The chemical problem at this site on ClpS, the ATP-dependent Clp protease adapter from the Rhizobium/Agrobacterium group, is that greasy and charged side chains lie close together. A binder has to cover a largely helical, hydrophobic patch without leaving the neighboring glutamates stripped of water and unpaired. All structures and binding effects here were model predictions, and experiments might show otherwise.

Target: MANGTTVKPKTITTPKLERPKLYKVILFNDDYTPREFVTLVLKVVFRIGEDAGHRVMMTAHRLGSCVVIVCAKDIAETKVTEAMDLAKEAGFPLMFKAEPEE

Starting nanobody: QVQLQESGGGLVQAGGSLRLSCAASGSVSSINFAGWYRQAPGKQRELVAHSALDGTTGYADSVKGRFTISRDNAKNTVYLQMNSLKPEDTAVYYCNAIIIRLDGGYGAYWGQGTQVTVSS

A model of the two together, with the target as the first chain:
């Protein structure tokens, strides 16, 4: 069936522990969310310091988006939810997404 | 264990002034991003003014030049000075803040609201 035949999954070539799939958390630029709110979210939700947070924001402004962290799926989805809940409470359109790294 | 309490609302004539206070109590390490919101009957809640810990502020167009947000971090209190009040400013005013607690955790907190009524 793979190319017409069935094969073992590509991710299992020998019997050993599978590594967890990693997910990127991506920040998207917007023109409405105050910079100080974004840096606060990066600090409290993602534990990113002021200097690194500023660089993330500058990258997102320049390129449209920026990877914030890479972590396990459950952690990535939880942090995206936390960050977007803070933004919703404050009335800002701030957007994060979790996507598989590979 | 954090609570926000608004005060300072009331009835005032058009052209008058009011000063709202939002005091944070409990295990507060810092008030970070704070905002004043208002909701008039039949309307959605809207952000009126915001203040960041570094002193940066922002305002809705409808209140620019008339309202001023300020804070006293030693008292864990955020203020909204409302000048040149108009009947369309009539609403329940709420404060919301992201607060870092003494244990290092964080959260967003809302007050119960204070009524502002501006008469013609």

Residues are numbered sequentially along each chain, not by an antibody scheme. Each variant was made from, and compared with, the best design so far, called the parent.

## Variant 1: T56I/Y106A

The binder's Thr56, in CDR2, hydrogen-bonded to target Glu36. Its Tyr106, in CDR3, lay against target Val44, Val45 and Leu86 and hydrogen-bonded to Glu82. The predicted affinity of T56I/Y106A came out far behind the parent's. No reliable complex emerged. Removing a hydroxyl and a large ring together left the blame unassigned.

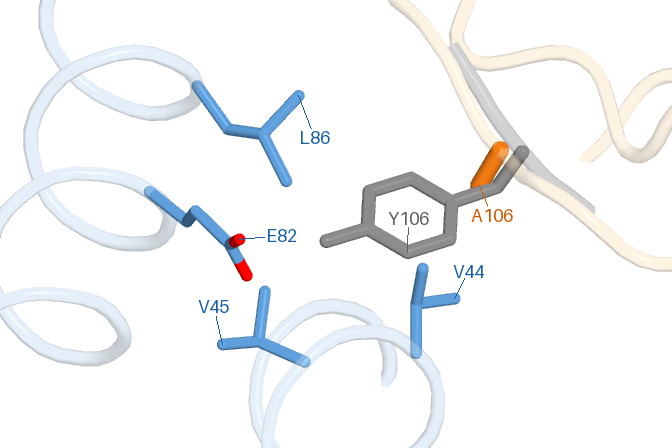
Y106A, with the old side chain gray, the new one orange, and target Val44, Val45, Glu82 and Leu86 blue. Here and below, any dashes link polar atoms that lie close in one sampled model; the text goes by what most predictions agree on, which may be fewer bonds.

## Variant 2: T56R/Y106K

The same two binder residues, next to target Glu36 and Glu82, became cations. This pair greatly impaired modelled binding. The nanobody had no dependable placement, suggesting that opposite charge alone could not replace the original fit.

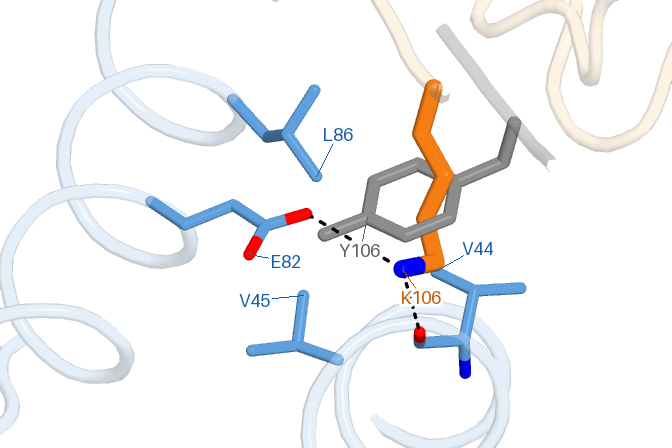
Y106K beside target Val44, Val45, Glu82 and Leu86.

## Variant 3: Y106L

Here only Tyr106 changed, giving up its ring against the target's valines and its hydroxyl at Glu82. With Y106L applied, predicted binding went down sharply. The docking became uncertain, so hydrophobicity alone was apparently insufficient without tyrosine's reach, flat shape or polar tip.

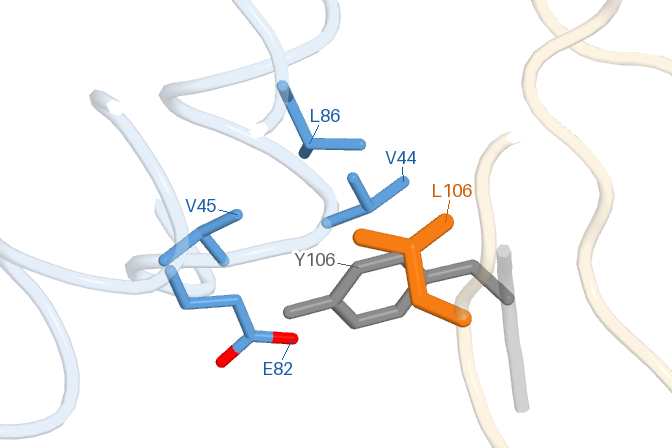
Y106L beside target Val44, Val45, Glu82 and Leu86.

## Variant 4: F33S/I98Y

Phe33 in CDR1 covered target Pro34, Phe37 and Phe92, while Ile98 in CDR3 met Phe37, Leu40 and Leu86. The modelled interaction suffered badly with F33S/I98Y. No trustworthy arrangement was found. Serine could have left a hole, tyrosine could have crowded the patch, or both.

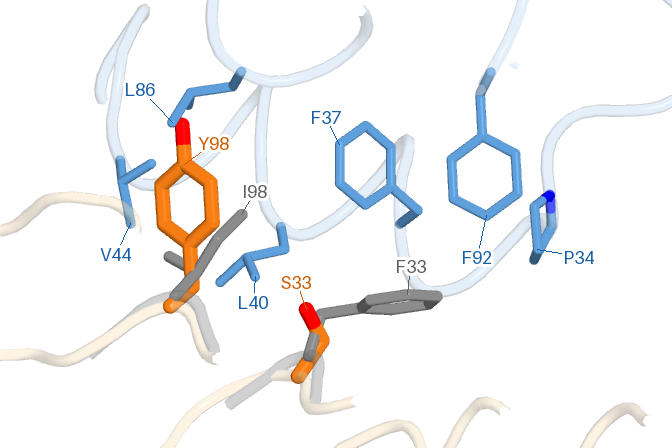
F33S/I98Y laid onto the parent's pose, with target Pro34, Phe37, Leu40, Val44, Leu86 and Phe92.

## Variant 5: A108S

Ala108 in CDR3 only grazed target Leu86. In simulations, A108S bound far more favorably than the parent, and it became the new parent. Ser108 hydrogen-bonded to target Glu89, probably giving that carboxylate a partner at little cost in bulk.

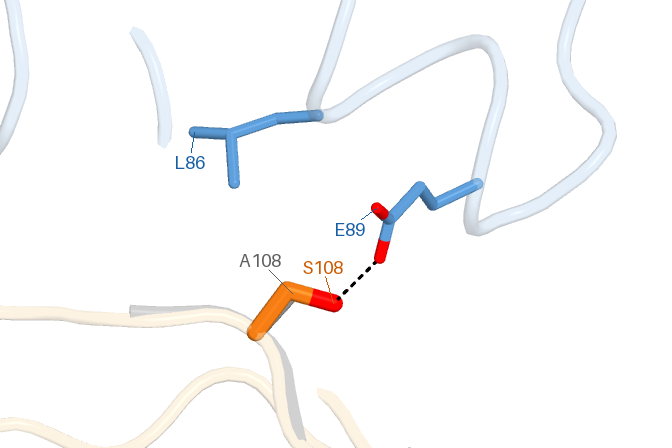
A108S beside target Leu86 and Glu89.

## Variant 6: N96T

Asn96, at the base of CDR3, made only glancing contact with target Glu89. The computed affinity of N96T came out far behind. The complex could not be placed reliably, which so slight a contact did not explain. Asn96 may have helped support the loop.

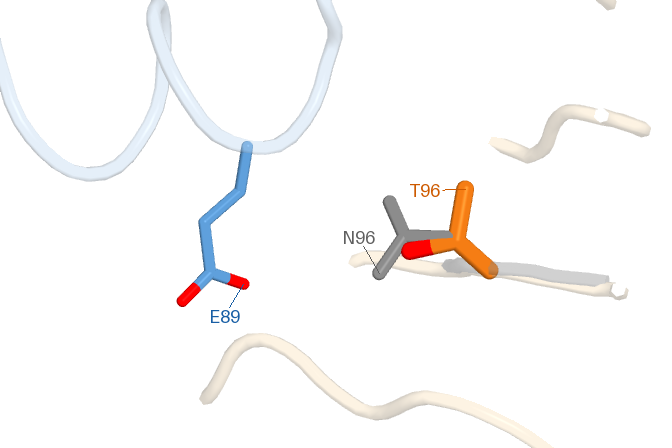
N96T laid onto the parent's pose, with target Glu89.

## Variant 7: T56N/I98D

Thr56 rested against target Glu36, and Ile98 sat among Phe37, Leu40 and Leu86. T56N/I98D severely impaired predicted binding. No credible docking remained. Burying aspartate among hydrocarbons was the likelier problem, although neither swap was tested alone.

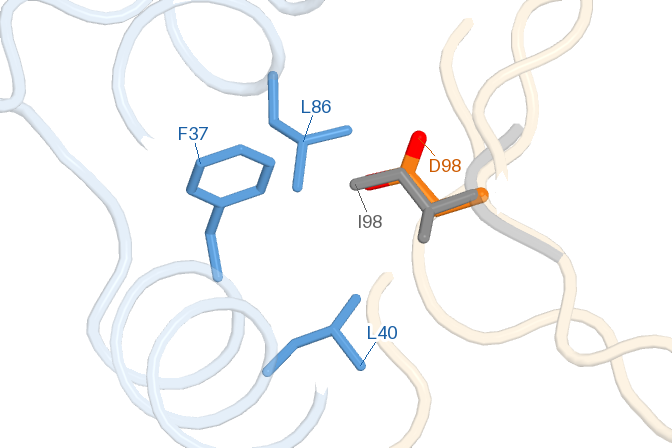
I98D laid onto the parent's pose, with target Phe37, Leu40 and Leu86.

## Variant 8: N32E/F33W

In CDR1, Asn32 touched target Leu40, and Phe33 covered Pro34, Phe37 and Phe92. With N32E/F33W, predicted binding went up, and both swaps were carried forward.

Glu32 kept Leu40 and added a salt bridge to target Lys43. Trp33 kept the old ring's partners and also reached Glu36 and Leu40. Meanwhile, binder His50 hydrogen-bonded to Glu36, and binder Asp54 no longer sat close to that like charge. Charge pairing and broader coverage could both have contributed.

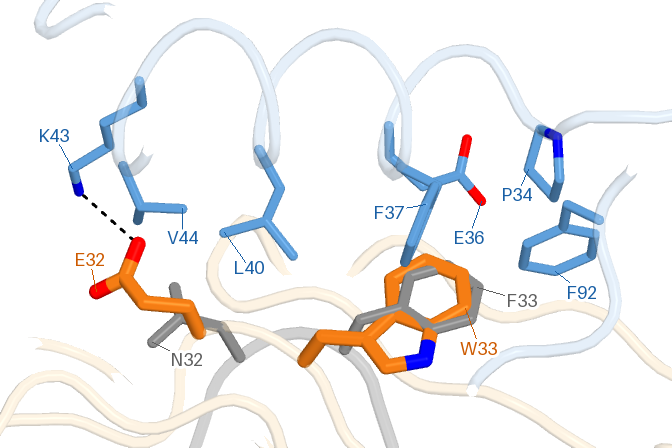
N32E/F33W with target Pro34, Glu36, Phe37, Leu40, Lys43, Val44 and Phe92.

## Variant 9: E32W/A52K

Glu32 touched target Leu40 and paired with Lys43, while Ala52 in CDR2 lay against Glu36. The predicted interaction suffered heavily with E32W/A52K. The model settled on no convincing complex. The salt bridge was necessarily gone, and lysine may have fitted poorly despite the nearby acid.

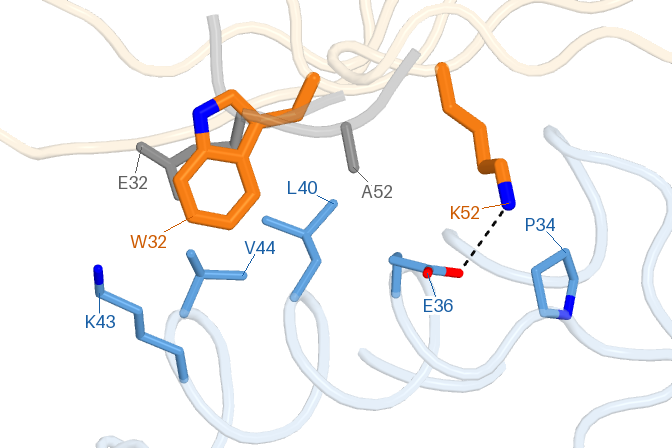
E32W/A52K with target Pro34, Glu36, Leu40, Lys43 and Val44.

## Variant 10: I98N

This swap changed only Ile98, the neighbor of target Phe37, Leu40 and Leu86. In simulations, I98N bound far less favorably than the parent. Its position on the target was unresolved, probably because even an uncharged amide of similar size was too polar for this patch.

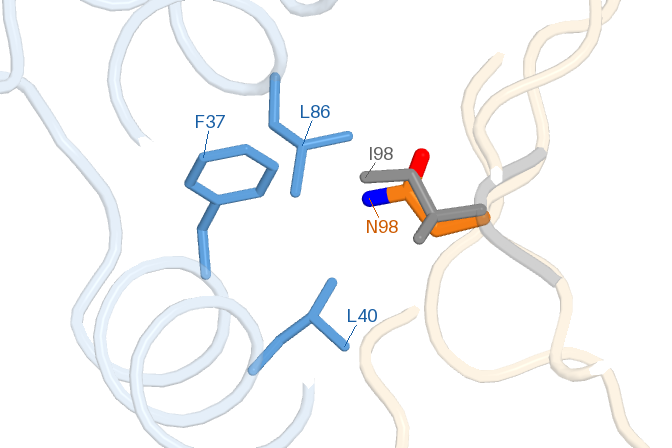
I98N laid onto the parent's pose, with target Phe37, Leu40 and Leu86.

## Variant 11: E32W

Glu32, with its Leu40 contact and Lys43 salt bridge, was now replaced alone. The predicted affinity of E32W came out far behind the parent's. Trp32 touched target Leu40, Lys43 and Val44, but binder Trp33 lost Pro34, Ile100 lost Val44, and Tyr106 lost Val45. The indole seemed to sacrifice the charge pair and unsettle the surrounding fit.

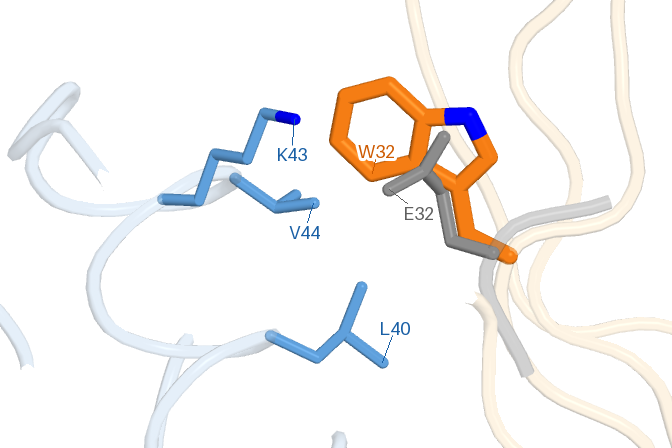
E32W beside target Leu40, Lys43 and Val44.

## Variant 12: Y106R

Tyr106 still spanned target Val44, Val45 and Leu86 and bonded to Glu82. Y106R strongly impaired computed binding. Arg106 kept both valines, hydrogen-bonded to the Val44 backbone and formed a salt bridge with Glu82. However, it lost Leu86, while binder Trp33 lost Pro34 and Ile100 lost Val44. The polar gains apparently could not pay for the lost hydrophobic contact.

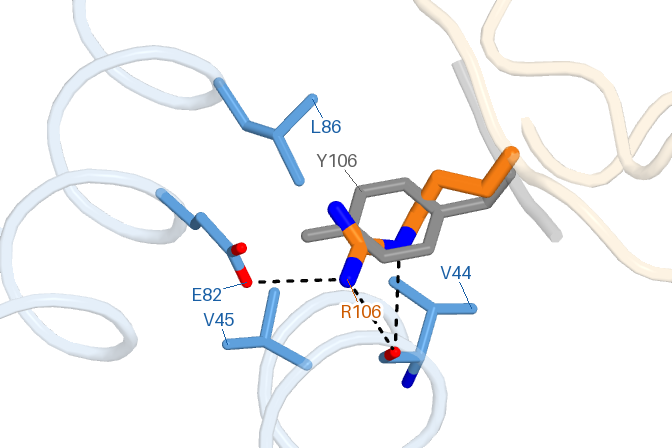
Y106R beside target Val44, Val45, Glu82 and Leu86.

## Variant 13: A52G/D54S

In CDR2, Ala52 touched target Glu36, and Asp54 had no consistent partner. With A52G/D54S, modelled binding went up, making this the new parent.

Gly52 hardly met Glu36, but Ser54 hydrogen-bonded to it through both side chain and backbone, and the backbones of binder Leu53 and Thr56 joined in. Removing a methyl and a negative charge plausibly let the loop close around the carboxylate, though their shares were not separated. Binder His50 traded its Glu36 bond for contact with Phe92, Tyr106 lost Val45, and Trp110 lost its hydrogen bond to Glu89.

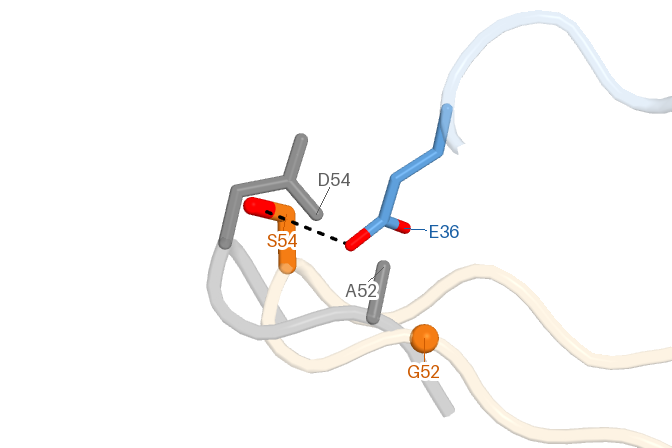
A52G/D54S beside target Glu36.

## Variant 14: L53N/Y106G

Leu53 bonded to target Glu36 through its backbone, and Tyr106 now rested on Val44 and Leu86. The modelled interaction suffered greatly with L53N/Y106G. Asn53 preserved the backbone bond, whereas Gly106 only brushed Val44, which binder Ile100 also lost. Together with the earlier swaps at 106, this pointed toward the missing ring.

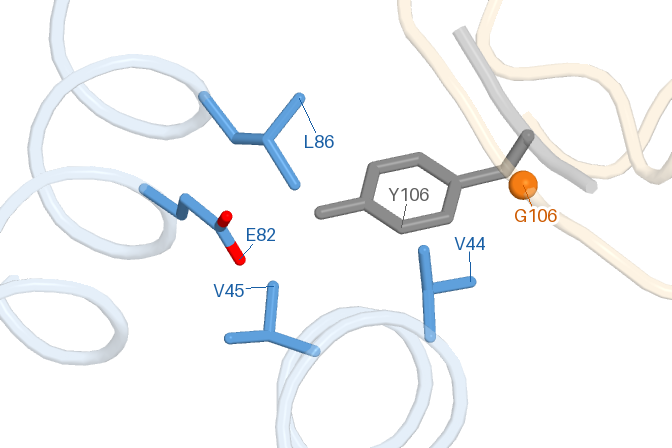
Y106G beside target Val44, Val45, Glu82 and Leu86.

## Variant 15: G52Y

Gly52 had only marginal contact with target Glu36. In simulations, G52Y bound about as favorably as the parent, which was retained. Tyr52 touched Glu36, Phe37 and Leu40 and hydrogen-bonded to the Phe37 backbone. Binder Trp33 lost Pro34, Glu36 and Leu40 while gaining Ala90, and binder Gly104 made a backbone bond to target Arg47. The gains and losses seemed to cancel, with the two rings competing for surface.

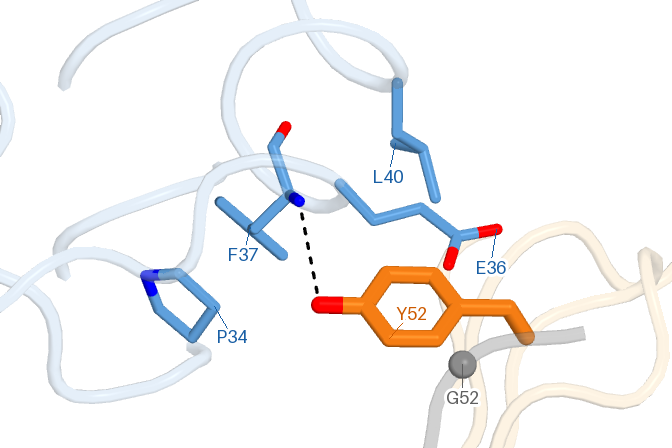
G52Y with target Pro34, Glu36, Phe37 and Leu40.

## Variant 16: G52N/I98M

Gly52 skimmed target Glu36, and Ile98 contacted Phe37, Leu40 and Leu86. The computed affinity of G52N/I98M came out far behind. Asn52 touched Glu36, but the backbone bonds from binder Leu53 and Ser54 disappeared. Met98 kept Leu40 and Leu86 and exchanged Phe37 for Val44. Either disturbance could have outweighed the contacts gained elsewhere with target Val45 and Glu89.

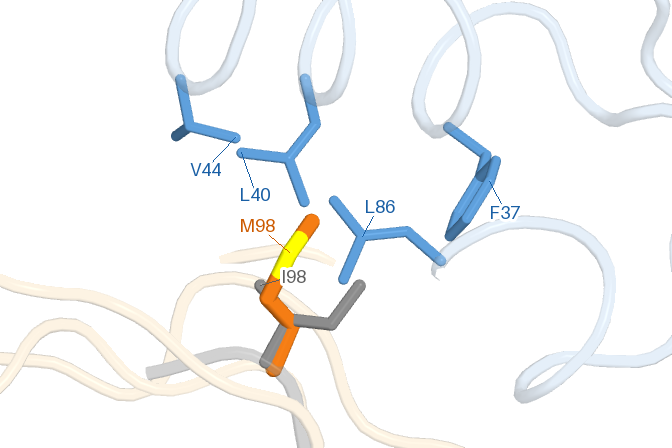
I98M with target Phe37, Leu40, Val44 and Leu86.

## Variant 17: E32I/Y106L

Glu32 touched target Leu40 and paired with Lys43, while Tyr106 covered Val44 and Leu86. E32I/Y106L greatly impaired predicted binding. Ile32 met Leu40 and Val44 without a salt bridge, and Leu106 scarcely reached tyrosine's partners. Binder Leu53 and Ser54 also lost their backbone bonds to Glu36. Y106L had been costly alone in an earlier parent, so the cost of E32I remained uncertain.

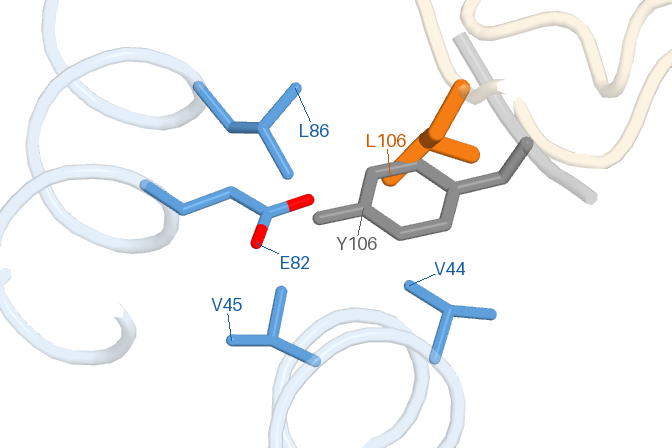
Y106L beside target Val44, Val45, Glu82 and Leu86.

## The resulting design

The best design was variant 13, carrying N32E/F33W/A52G/D54S/A108S. It was predicted to bind far better than the starting nanobody, with a confidently modelled interface.

Final nanobody: QVQLQESGGGLVQAGGSLRLSCAASGSVSSIEWAGWYRQAPGKQRELVAHSGLSGTTGYADSVKGRFTISRDNAKNTVYLQMNSLKPEDTAVYYCNAIIIRLDGGYGSYWGQGTQVTVSS

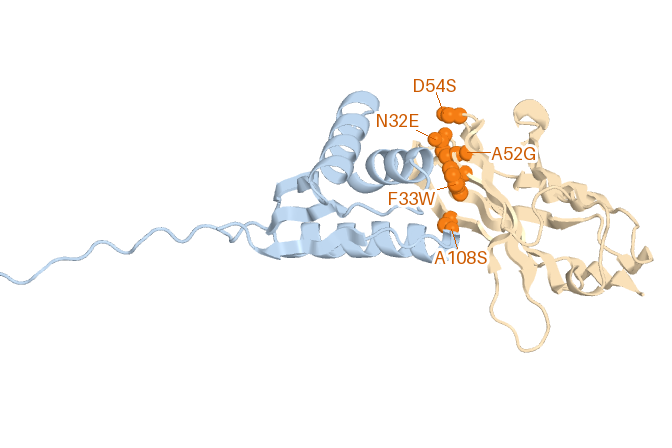
The final complex, with the target pale blue, the binder pale orange, and side chains that differ from the start as orange spheres.

The predictions favored a hydrophobic center with well-fitted polar partners around it. In the center, that meant a large aromatic at binder position 33 over target Pro34, Phe37, Leu40 and Phe92, isoleucine at 98 against Phe37, Leu40 and Leu86, and tyrosine at 106 over Val44 and Leu86. Binder Ile100, Tyr37 and Leu47 also met the target but were never varied.

At the rim, the predictions favored glutamate at 32 for target Lys43, serine at 108 for Glu89, and a CDR2 offering backbone amides and the Ser54 and Thr56 hydroxyls to Glu36. Position 52 accepted either glycine or tyrosine. They argued against polar residues at 98, tryptophan at 32, threonine at 96 and every replacement tried for Tyr106. Near this target's glutamates, small neutral hydrogen-bond donors appeared in the designs predicted to improve, while no variant that added a positive charge did so.